User: The target is an N-acetyltransferase from Bacillaceae, or possibly one domain of it.

Target sequence: MSIHIQLLTKDSMNQKIGNEILELWNENVKETADCELEKSDREAILNQLEQYLQSQYGAIYIATNENHQIIGFGLASIKKELMYDTIYGQIDEIYVLPAYRRQKIAKRLVDELVNWFNEKHDTSVVNVYVDLENDLALEFWEGVGLEREFFMLSNN

Starting nanobody, numbered sequentially along the chain: QVKLEESGGGSVQAGGSLRLSCAASGHTSDVYYMGWFRQVPGKEREGVARISSSSGSTWYADSVRDRFTISQDNAKNTVYLQMNSLKLEDTAIYYCTLIDLLRGPSSGRGIVWGQGTQVTVSS

Predicted starting complex, target first:
Amino acid sequence: MSIHIQLLTKDSMNQKIGNEILELWNENVKETADCELEKSDREAILNQLEQYLQSQYGAIYIATNENHQIIGFGLASIKKELMYDTIYGQIDEIYVLPAYRRQKIAKRLVDELVNWFNEKHDTSVVNVYVDLENDLALEFWEGVGLEREFFMLSNN
Amino acid sequence: QVKLEESGGGSVQAGGSLRLSCAASGHTSDVYYMGWFRQVPGKEREGVARISSSSGSTWYADSVRDRFTISQDNAKNTVYLQMNSLKLEDTAIYYCTLIDLLRGPSSGRGIVWGQGTQVTVSS
Repeated sequence: MSIHIQLLTKDSMNQKIGNEILELWNENVKETADCELEKSDREAILNQLEQYLQSQYGAIYIATNENHQIIGFGLASIKKELMYDTIYGQIDEIYVLPAYRRQKIAKRLVDELVNWFNEKHDTSVVNVYVDLENDLALEFWEGVGLEREFFMLSNN
Repeated sequence: QVKLEESGGGSVQAGGSLRLSCAASGHTSDVYYMGWFRQVPGKEREGVARISSSSGSTWYADSVRDRFTISQDNAKNTVYLQMNSLKLEDTAIYYCTLIDLLRGPSSGRGIVWGQGTQVTVSS
């Protein structure tokens, strides 16, 4: 089956696409927390997505099946380190519907985001934040080639 | 980072009442739910009740609707589950949860689980 991965732009974003991404977000929440999104939650998530689209430092990639349905997405941002005036890419989210897993679609989304970091912002440094207890996410990111670097300590 | 401090629970005869409390610290977002899941040994955890941090909207499982009431304090750091008209089938371990709706699977699902509180309803 043919899966198409493409950059979502503010010109290509519309209500249909926004709603499809929200349904994937809802599926993730149902899968992990046995919850469903309310209208106010959906509005908050859409506002977050819009911030990515309005910024030259944000990217959204979508994966679509042969019927043009969105079955996965990736979110990324560019971060600056002010002390050294350096830039790095951060992958904020990767999601693929369960029925489309084990087809390397998540890896393809990562590759597109990494390419976007390089092509648009001339950086090959990629960071992700993963909760310490999320072994599945850690296995995924290590399988992609990232390594554990630091523990973040906070007062909460 | 988010910590949940649970209190309440215990044993009660059918028809009685109990109140659970859960205090959260270390919140990271404004878009989250707090609430309870419960688990009977050998069965999957099931949602019981939850309340939205932003809207105050509540949700209840059908099995507890009209008997359980979830609420939050003015600072929205503590939630309470008032359990009335308790039945034998309400016997379970009740887990306080905080669910961050803005986090996805690659960063880790932002579900924080409490340690669990035994609720036992006897005839």

Reply: Every structure and outcome here comes from computation, and no affinity has been measured.

User: Would the L102S candidate bind the target less well than the starting design?

Reply: Yes, it is predicted to bind far less well. The binder's L102, in CDR3, packs against I45 on a target helix. With serine there, no reliable binding pose emerges. Serine is short and polar, so the likely cost is the hydrophobic cover that leucine gives I45. Leucine stays.

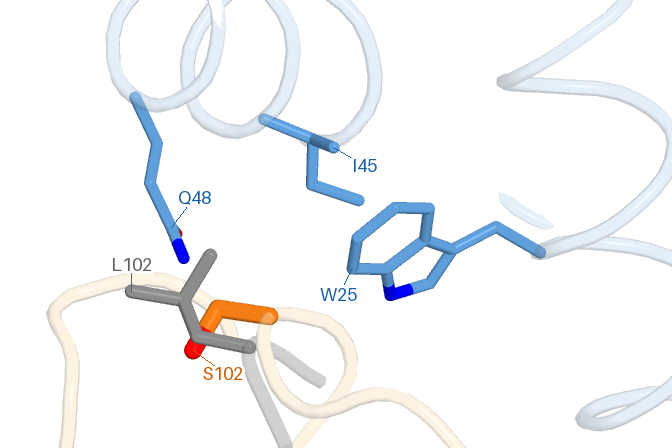
L102S near target W25, I45 and Q48, with the old side chain in gray, the new one in orange and target residues in blue. Here and below, any dashes link polar atoms that lie close in one sampled model; some don't hold up in repeat predictions, and the text doesn't count them.

User: Is R50Y deleterious to binding?

Reply: Yes, strongly deleterious in the prediction. The binder's R50, in CDR2, rests against C35 in a target loop, and the tyrosine candidate cannot be placed with confidence. A rigid ring may be a poor substitute for arginine's long, flexible, charged side chain. The starting design remains the best design so far.

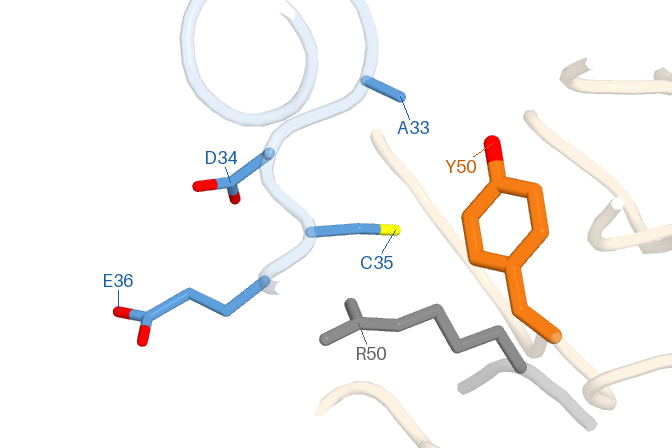
R50Y beside target A33, D34, C35 and E36.

User: Is V31T tolerated without loss of affinity?

Reply: Yes, with predicted affinity about unchanged. The binder's V31, in CDR1, sits against D41 and A44 on a target helix, and threonine does the same, probably because the two have nearly the same branched shape. Elsewhere, binder S106 loses its hydrogen bond to target E93, at no evident cost. With nothing gained, valine is kept.

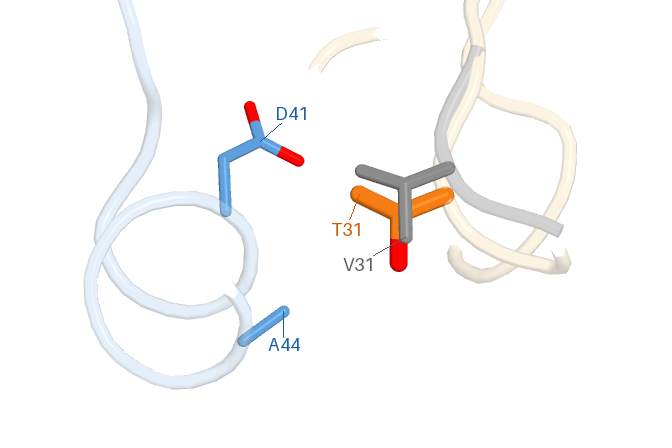
V31T with target D41 and A44.

User: Does G108K disrupt the binder's association with the target?

Reply: Yes, the modelled association is weaker. The binder's G108, in CDR3, only grazes target D131 and N134, yet lysine leaves the complex without a dependable pose. Such slight contacts do not explain the loss. Glycine may allow a backbone turn or a close approach that a long side chain hinders, and it is retained.

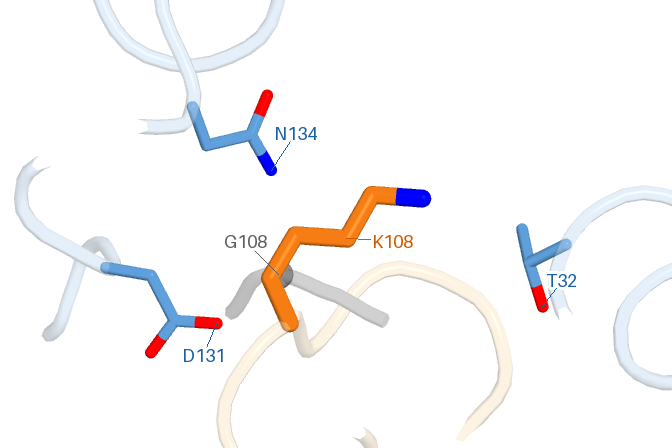
G108K near target T32, D131 and N134.

User: I only have budget for candidates that improve binding. Does L101F qualify?

Reply: It doesn't; predicted binding falls sharply. The binder's L101, in CDR3, nestles among target V29, L37 and D41, while its backbone hydrogen-bonds to W25. Phenylalanine yields no convincing complex. It is hydrophobic too, so the trouble is probably size and shape, with a broad, flat ring failing to fit where leucine does. L101 stays.

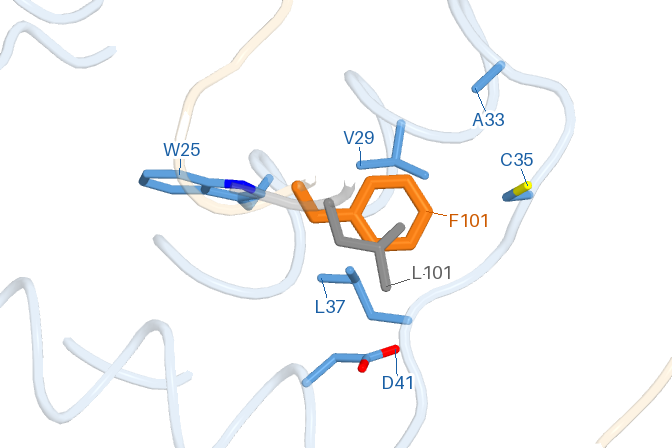
L101F among target W25, V29, A33, C35, L37 and D41.

User: Would the P105H candidate bind less well than the best design so far?

Reply: No, it is predicted to bind better. The binder's P105, in CDR3, lies against target N28 and Y95, with a backbone hydrogen bond to N134. Histidine instead packs against V29 and T32 on the target helix, hydrogen-bonds to T32, and bonds through its backbone to E93 on a target strand.

Other contacts shift too. Binder L102 now reaches target Q48, while binder Y33 stops packing against target E38 and binder S107 loses its hydrogen bond to target E93. Histidine offers both a ring and polar atoms, and removing proline frees the backbone, which together may let the loop seat better. P105H is carried forward.

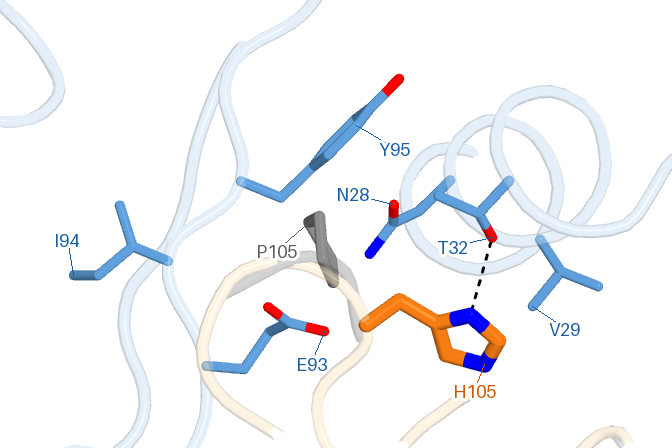
P105H with target N28, V29, T32, E93, I94 and Y95.

User: Is R50L deleterious to binding?

Reply: Yes, the predicted loss is large. In the best design so far, binder R50 hydrogen-bonds to the backbone of target D34 as well as touching C35. The leucine candidate finds no trustworthy pose. Leucine keeps some of arginine's hydrocarbon bulk but has no side-chain donor, which suggests that packing alone is insufficient here. Arginine stays.

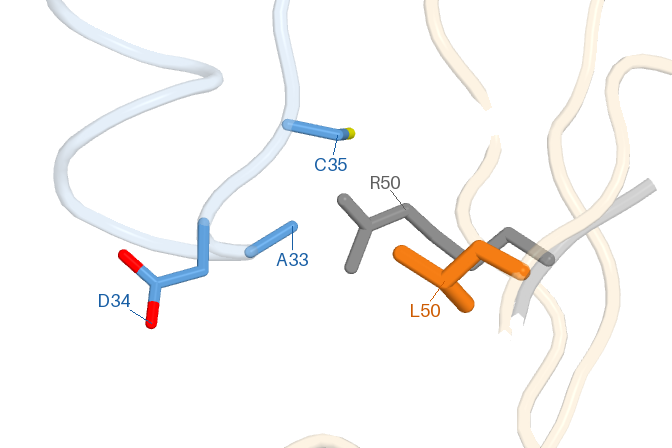
R50L beside target A33, D34 and C35.

User: Is G108F tolerated without loss of affinity?

Reply: No, predicted affinity drops. The binder's G108 now just brushes target Y129 and D131, whereas phenylalanine packs against N28 and the loop's contacts rearrange. Binder H105 gains a backbone-to-backbone hydrogen bond with target D92, and binder S106 bonds to target W141. However, H105 loses its packing and hydrogen bond with T32 and its backbone bond to E93.

The new contacts apparently do not repay those losses. Since lysine also does worse, this position seems to have little room for bulk, and glycine is kept.

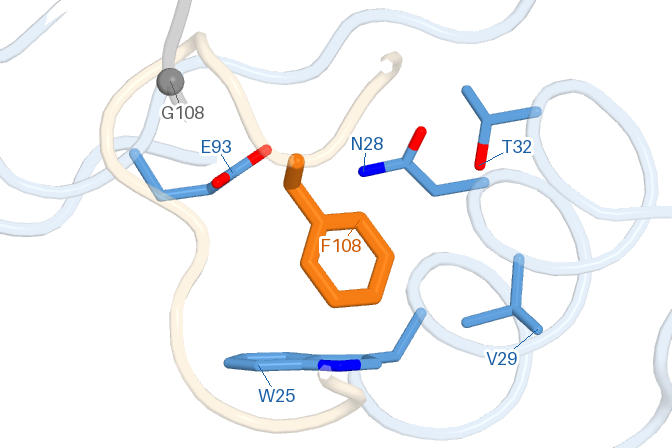
G108F, with the old binder laid onto the new pose, near target W25, N28, V29, T32 and E93.

User: Does R109F disrupt association?

Reply: Yes, association is predicted to suffer badly. The binder's R109, in CDR3, has no consistent contact with the target at this stage, yet phenylalanine leaves the pose unresolved. The contacts do not account for this. Arginine might support the loop's shape or complement the target's acidic surface. The substitution is dropped.

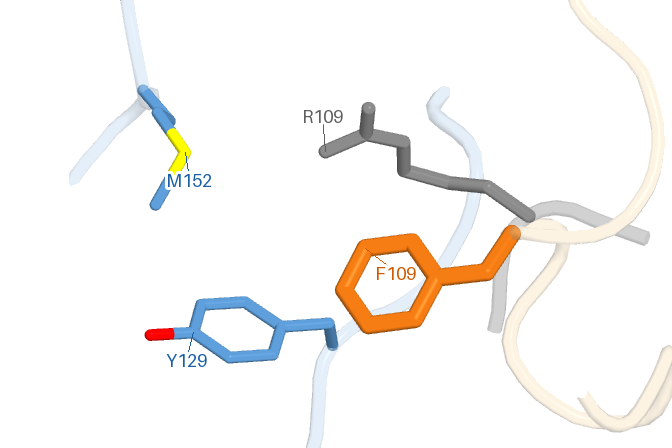
R109F near target Y129 and M152.

User: If I can only pay for improvements, does S55H qualify?

Reply: It doesn't; predicted binding is flat. The binder's S55, in CDR2, hydrogen-bonds to E38 in a target loop. Histidine packs against E38 instead, and the exchange of a polar bond for more contact surface appears to come out even. Serine stays.

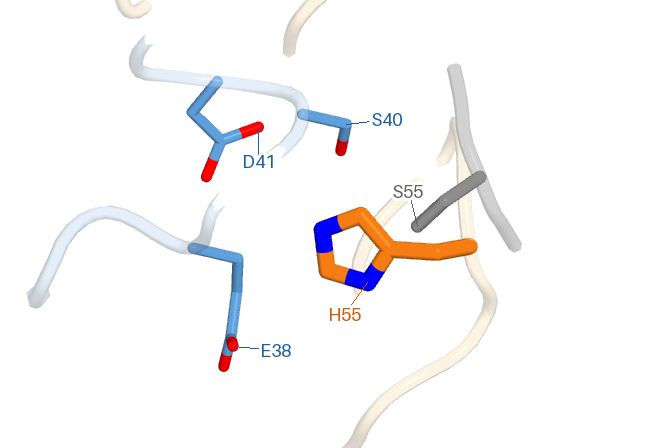
S55H with target E38, S40 and D41.

User: Would the S57H candidate bind less well than the best design so far?

Reply: No, it is expected to bind about as well. The binder's S57, also in CDR2, makes only glancing contact with target E38, while histidine both packs against it and hydrogen-bonds to it. Added contacts need not bring a gain, perhaps because an exposed bond must compete with water. S57H is not carried forward.

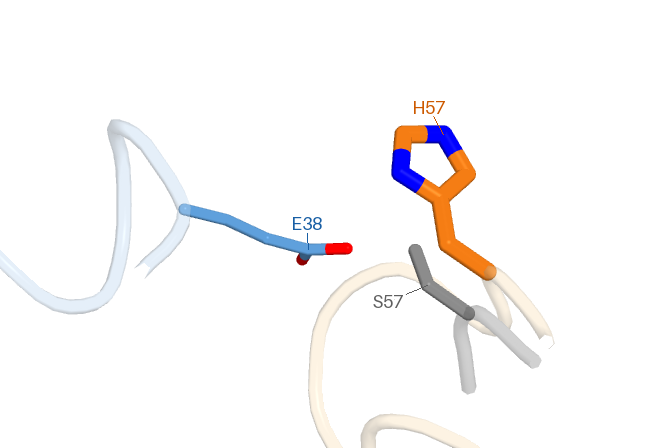
S57H beside target E38.

User: Is Y33R deleterious to binding?

Reply: No, it is predicted to be advantageous. The binder's Y33, in CDR1, packs against target C35 and hydrogen-bonds to E38 and D41. Arginine forms salt bridges with both of those acidic residues, lies along E38, and hydrogen-bonds to the backbone of target E36, though the C35 contact is gone.

A positive, flexible side chain with several donors plausibly suits this acidic patch better than a neutral hydroxyl does. Y33R joins P105H in the best design so far.

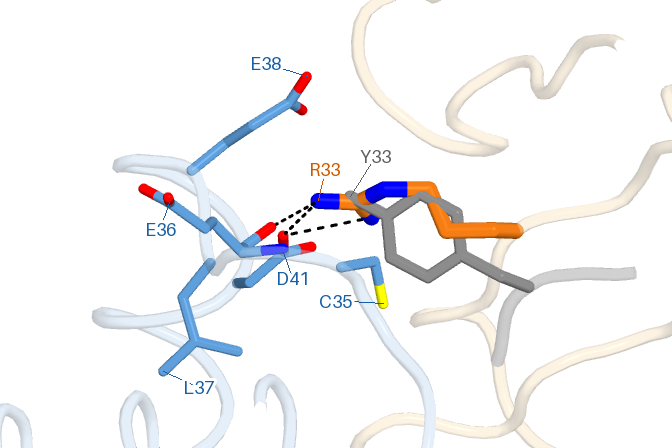
Y33R with target C35, E36, L37, E38 and D41.

User: Is S107Q tolerated without loss of affinity?

Reply: Yes, computed affinity is essentially unchanged. The binder's S107, in CDR3, uses its backbone to hydrogen-bond to the backbone of target D131 and to N134. Glutamine bonds to the backbone of target D92 instead. Elsewhere, binder S57 loses a hydrogen bond to target E38 that it makes in the best design so far. One polar arrangement seems to replace another of similar worth, so serine is retained.

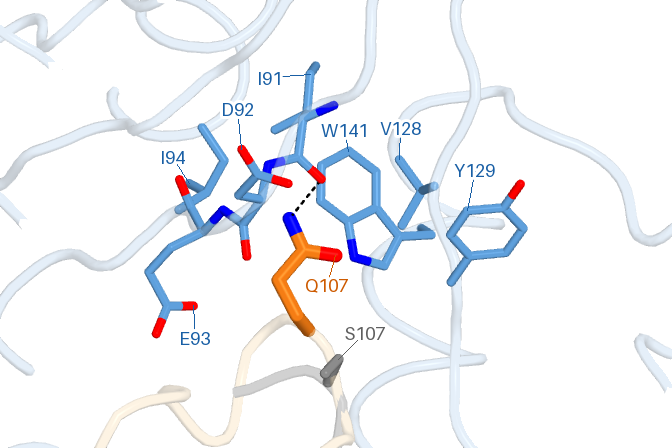
S107Q among target I91, D92, E93, I94, V128, Y129 and W141.

User: Does R50S disrupt association?

Reply: Yes, the predicted association weakens. Binder R50 bonds to the backbone of target D34 and packs against C35, whereas serine scarcely reaches C35. Binder R33 picks up packing against C35, but evidently not enough to compensate. Serine can donate a hydrogen bond, but is probably too short to deliver it here. R50 is kept.

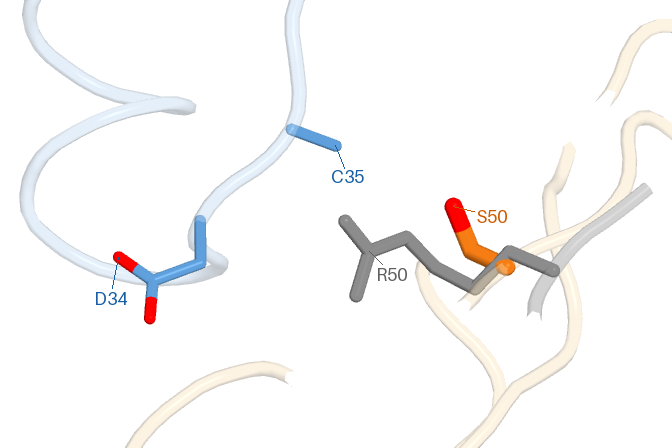
R50S beside target D34 and C35.

User: My budget covers only gains in binding. Does R50I qualify?

Reply: It doesn't; predicted binding goes down. Isoleucine only skims target A33, D34 and C35, losing arginine's bond to the D34 backbone and its firmer packing against C35. Tyrosine, leucine, serine and isoleucine all fall short at binder position 50, which suggests a need for reach together with a charged, hydrogen-bonding tip. Arginine stays.

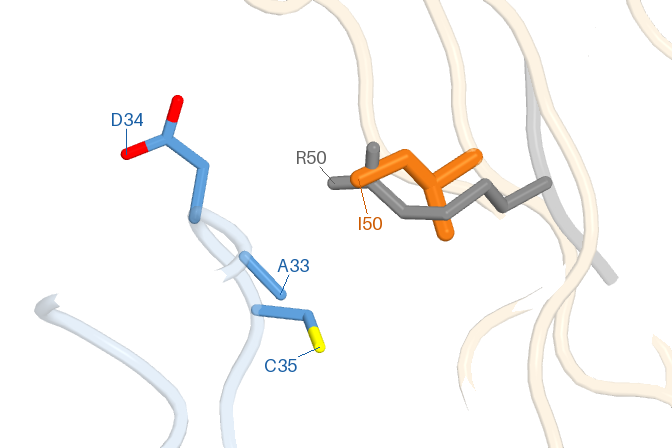
R50I near target A33, D34 and C35.

User: Would the S55T candidate bind less well than the best design so far?

Reply: No, the prediction is that it binds better. Threonine keeps the hydrogen bond that binder S55 makes to target E38, and binder R33 gains packing against target C35. The contacts explain the gain only in part. Histidine gives up that bond and is neutral, whereas threonine keeps the hydroxyl and adds a methyl group that may steady it. S55T is carried forward.

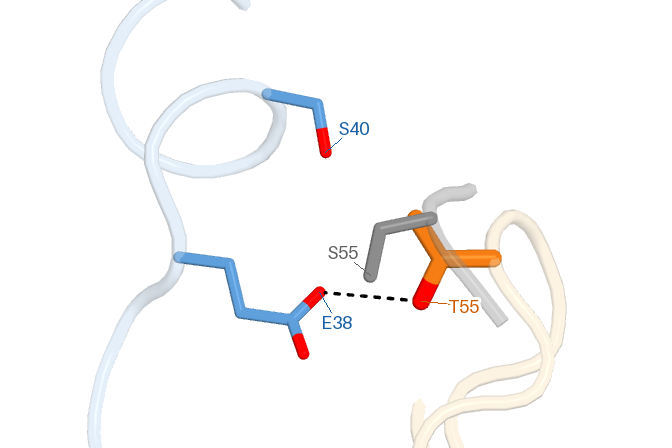
S55T with target E38 and S40.

User: Which design comes out best overall?

Reply: The one combining Y33R, S55T and P105H. It is predicted to bind far better than the starting design, although confidence in its modelled interface is only moderate.

Final sequence: QVKLEESGGGSVQAGGSLRLSCAASGHTSDVYRMGWFRQVPGKEREGVARISSSTGSTWYADSVRDRFTISQDNAKNTVYLQMNSLKLEDTAIYYCTLIDLLRGHSSGRGIVWGQGTQVTVSS

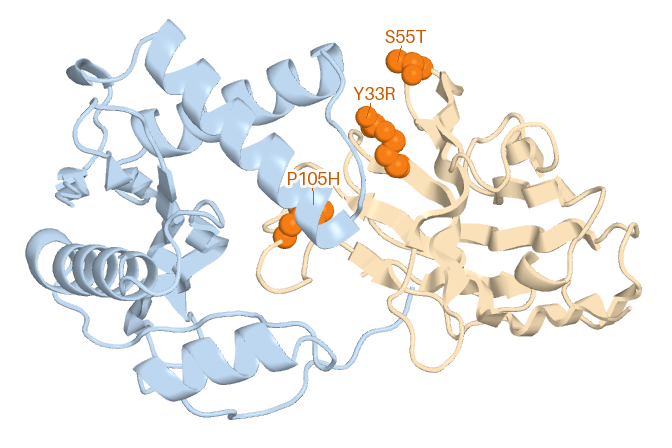
The whole final complex, with the target in pale blue, the binder in pale orange and the side chains that differ from the start as orange spheres.

User: What does this target want from a binder?

Reply: The predictions favor positive charge and hydrogen-bond donors along the target's acidic stretch from D34 to D41. Binder R33 pairs with E38 and D41, R50 reaches the D34 backbone and C35, and T55 offers E38 a hydroxyl, alongside binder S52 and S57.

In CDR3, they favor leucine at binder 101 against target V29 and L37, and at 102 against A44, I45 and Q48. Histidine at binder 105 packs against target V29 and T32 and bonds to T32, while binder S106 and S107 hydrogen-bond to the target's strand around E93 and its loop around D131.

Binder positions 31, 57 and 107 each accept the alternative tried, without predicted benefit. The predictions argue against replacing binder R50, putting an aromatic ring at 101 or 109, shrinking 102 to a polar residue, or adding bulk at G108.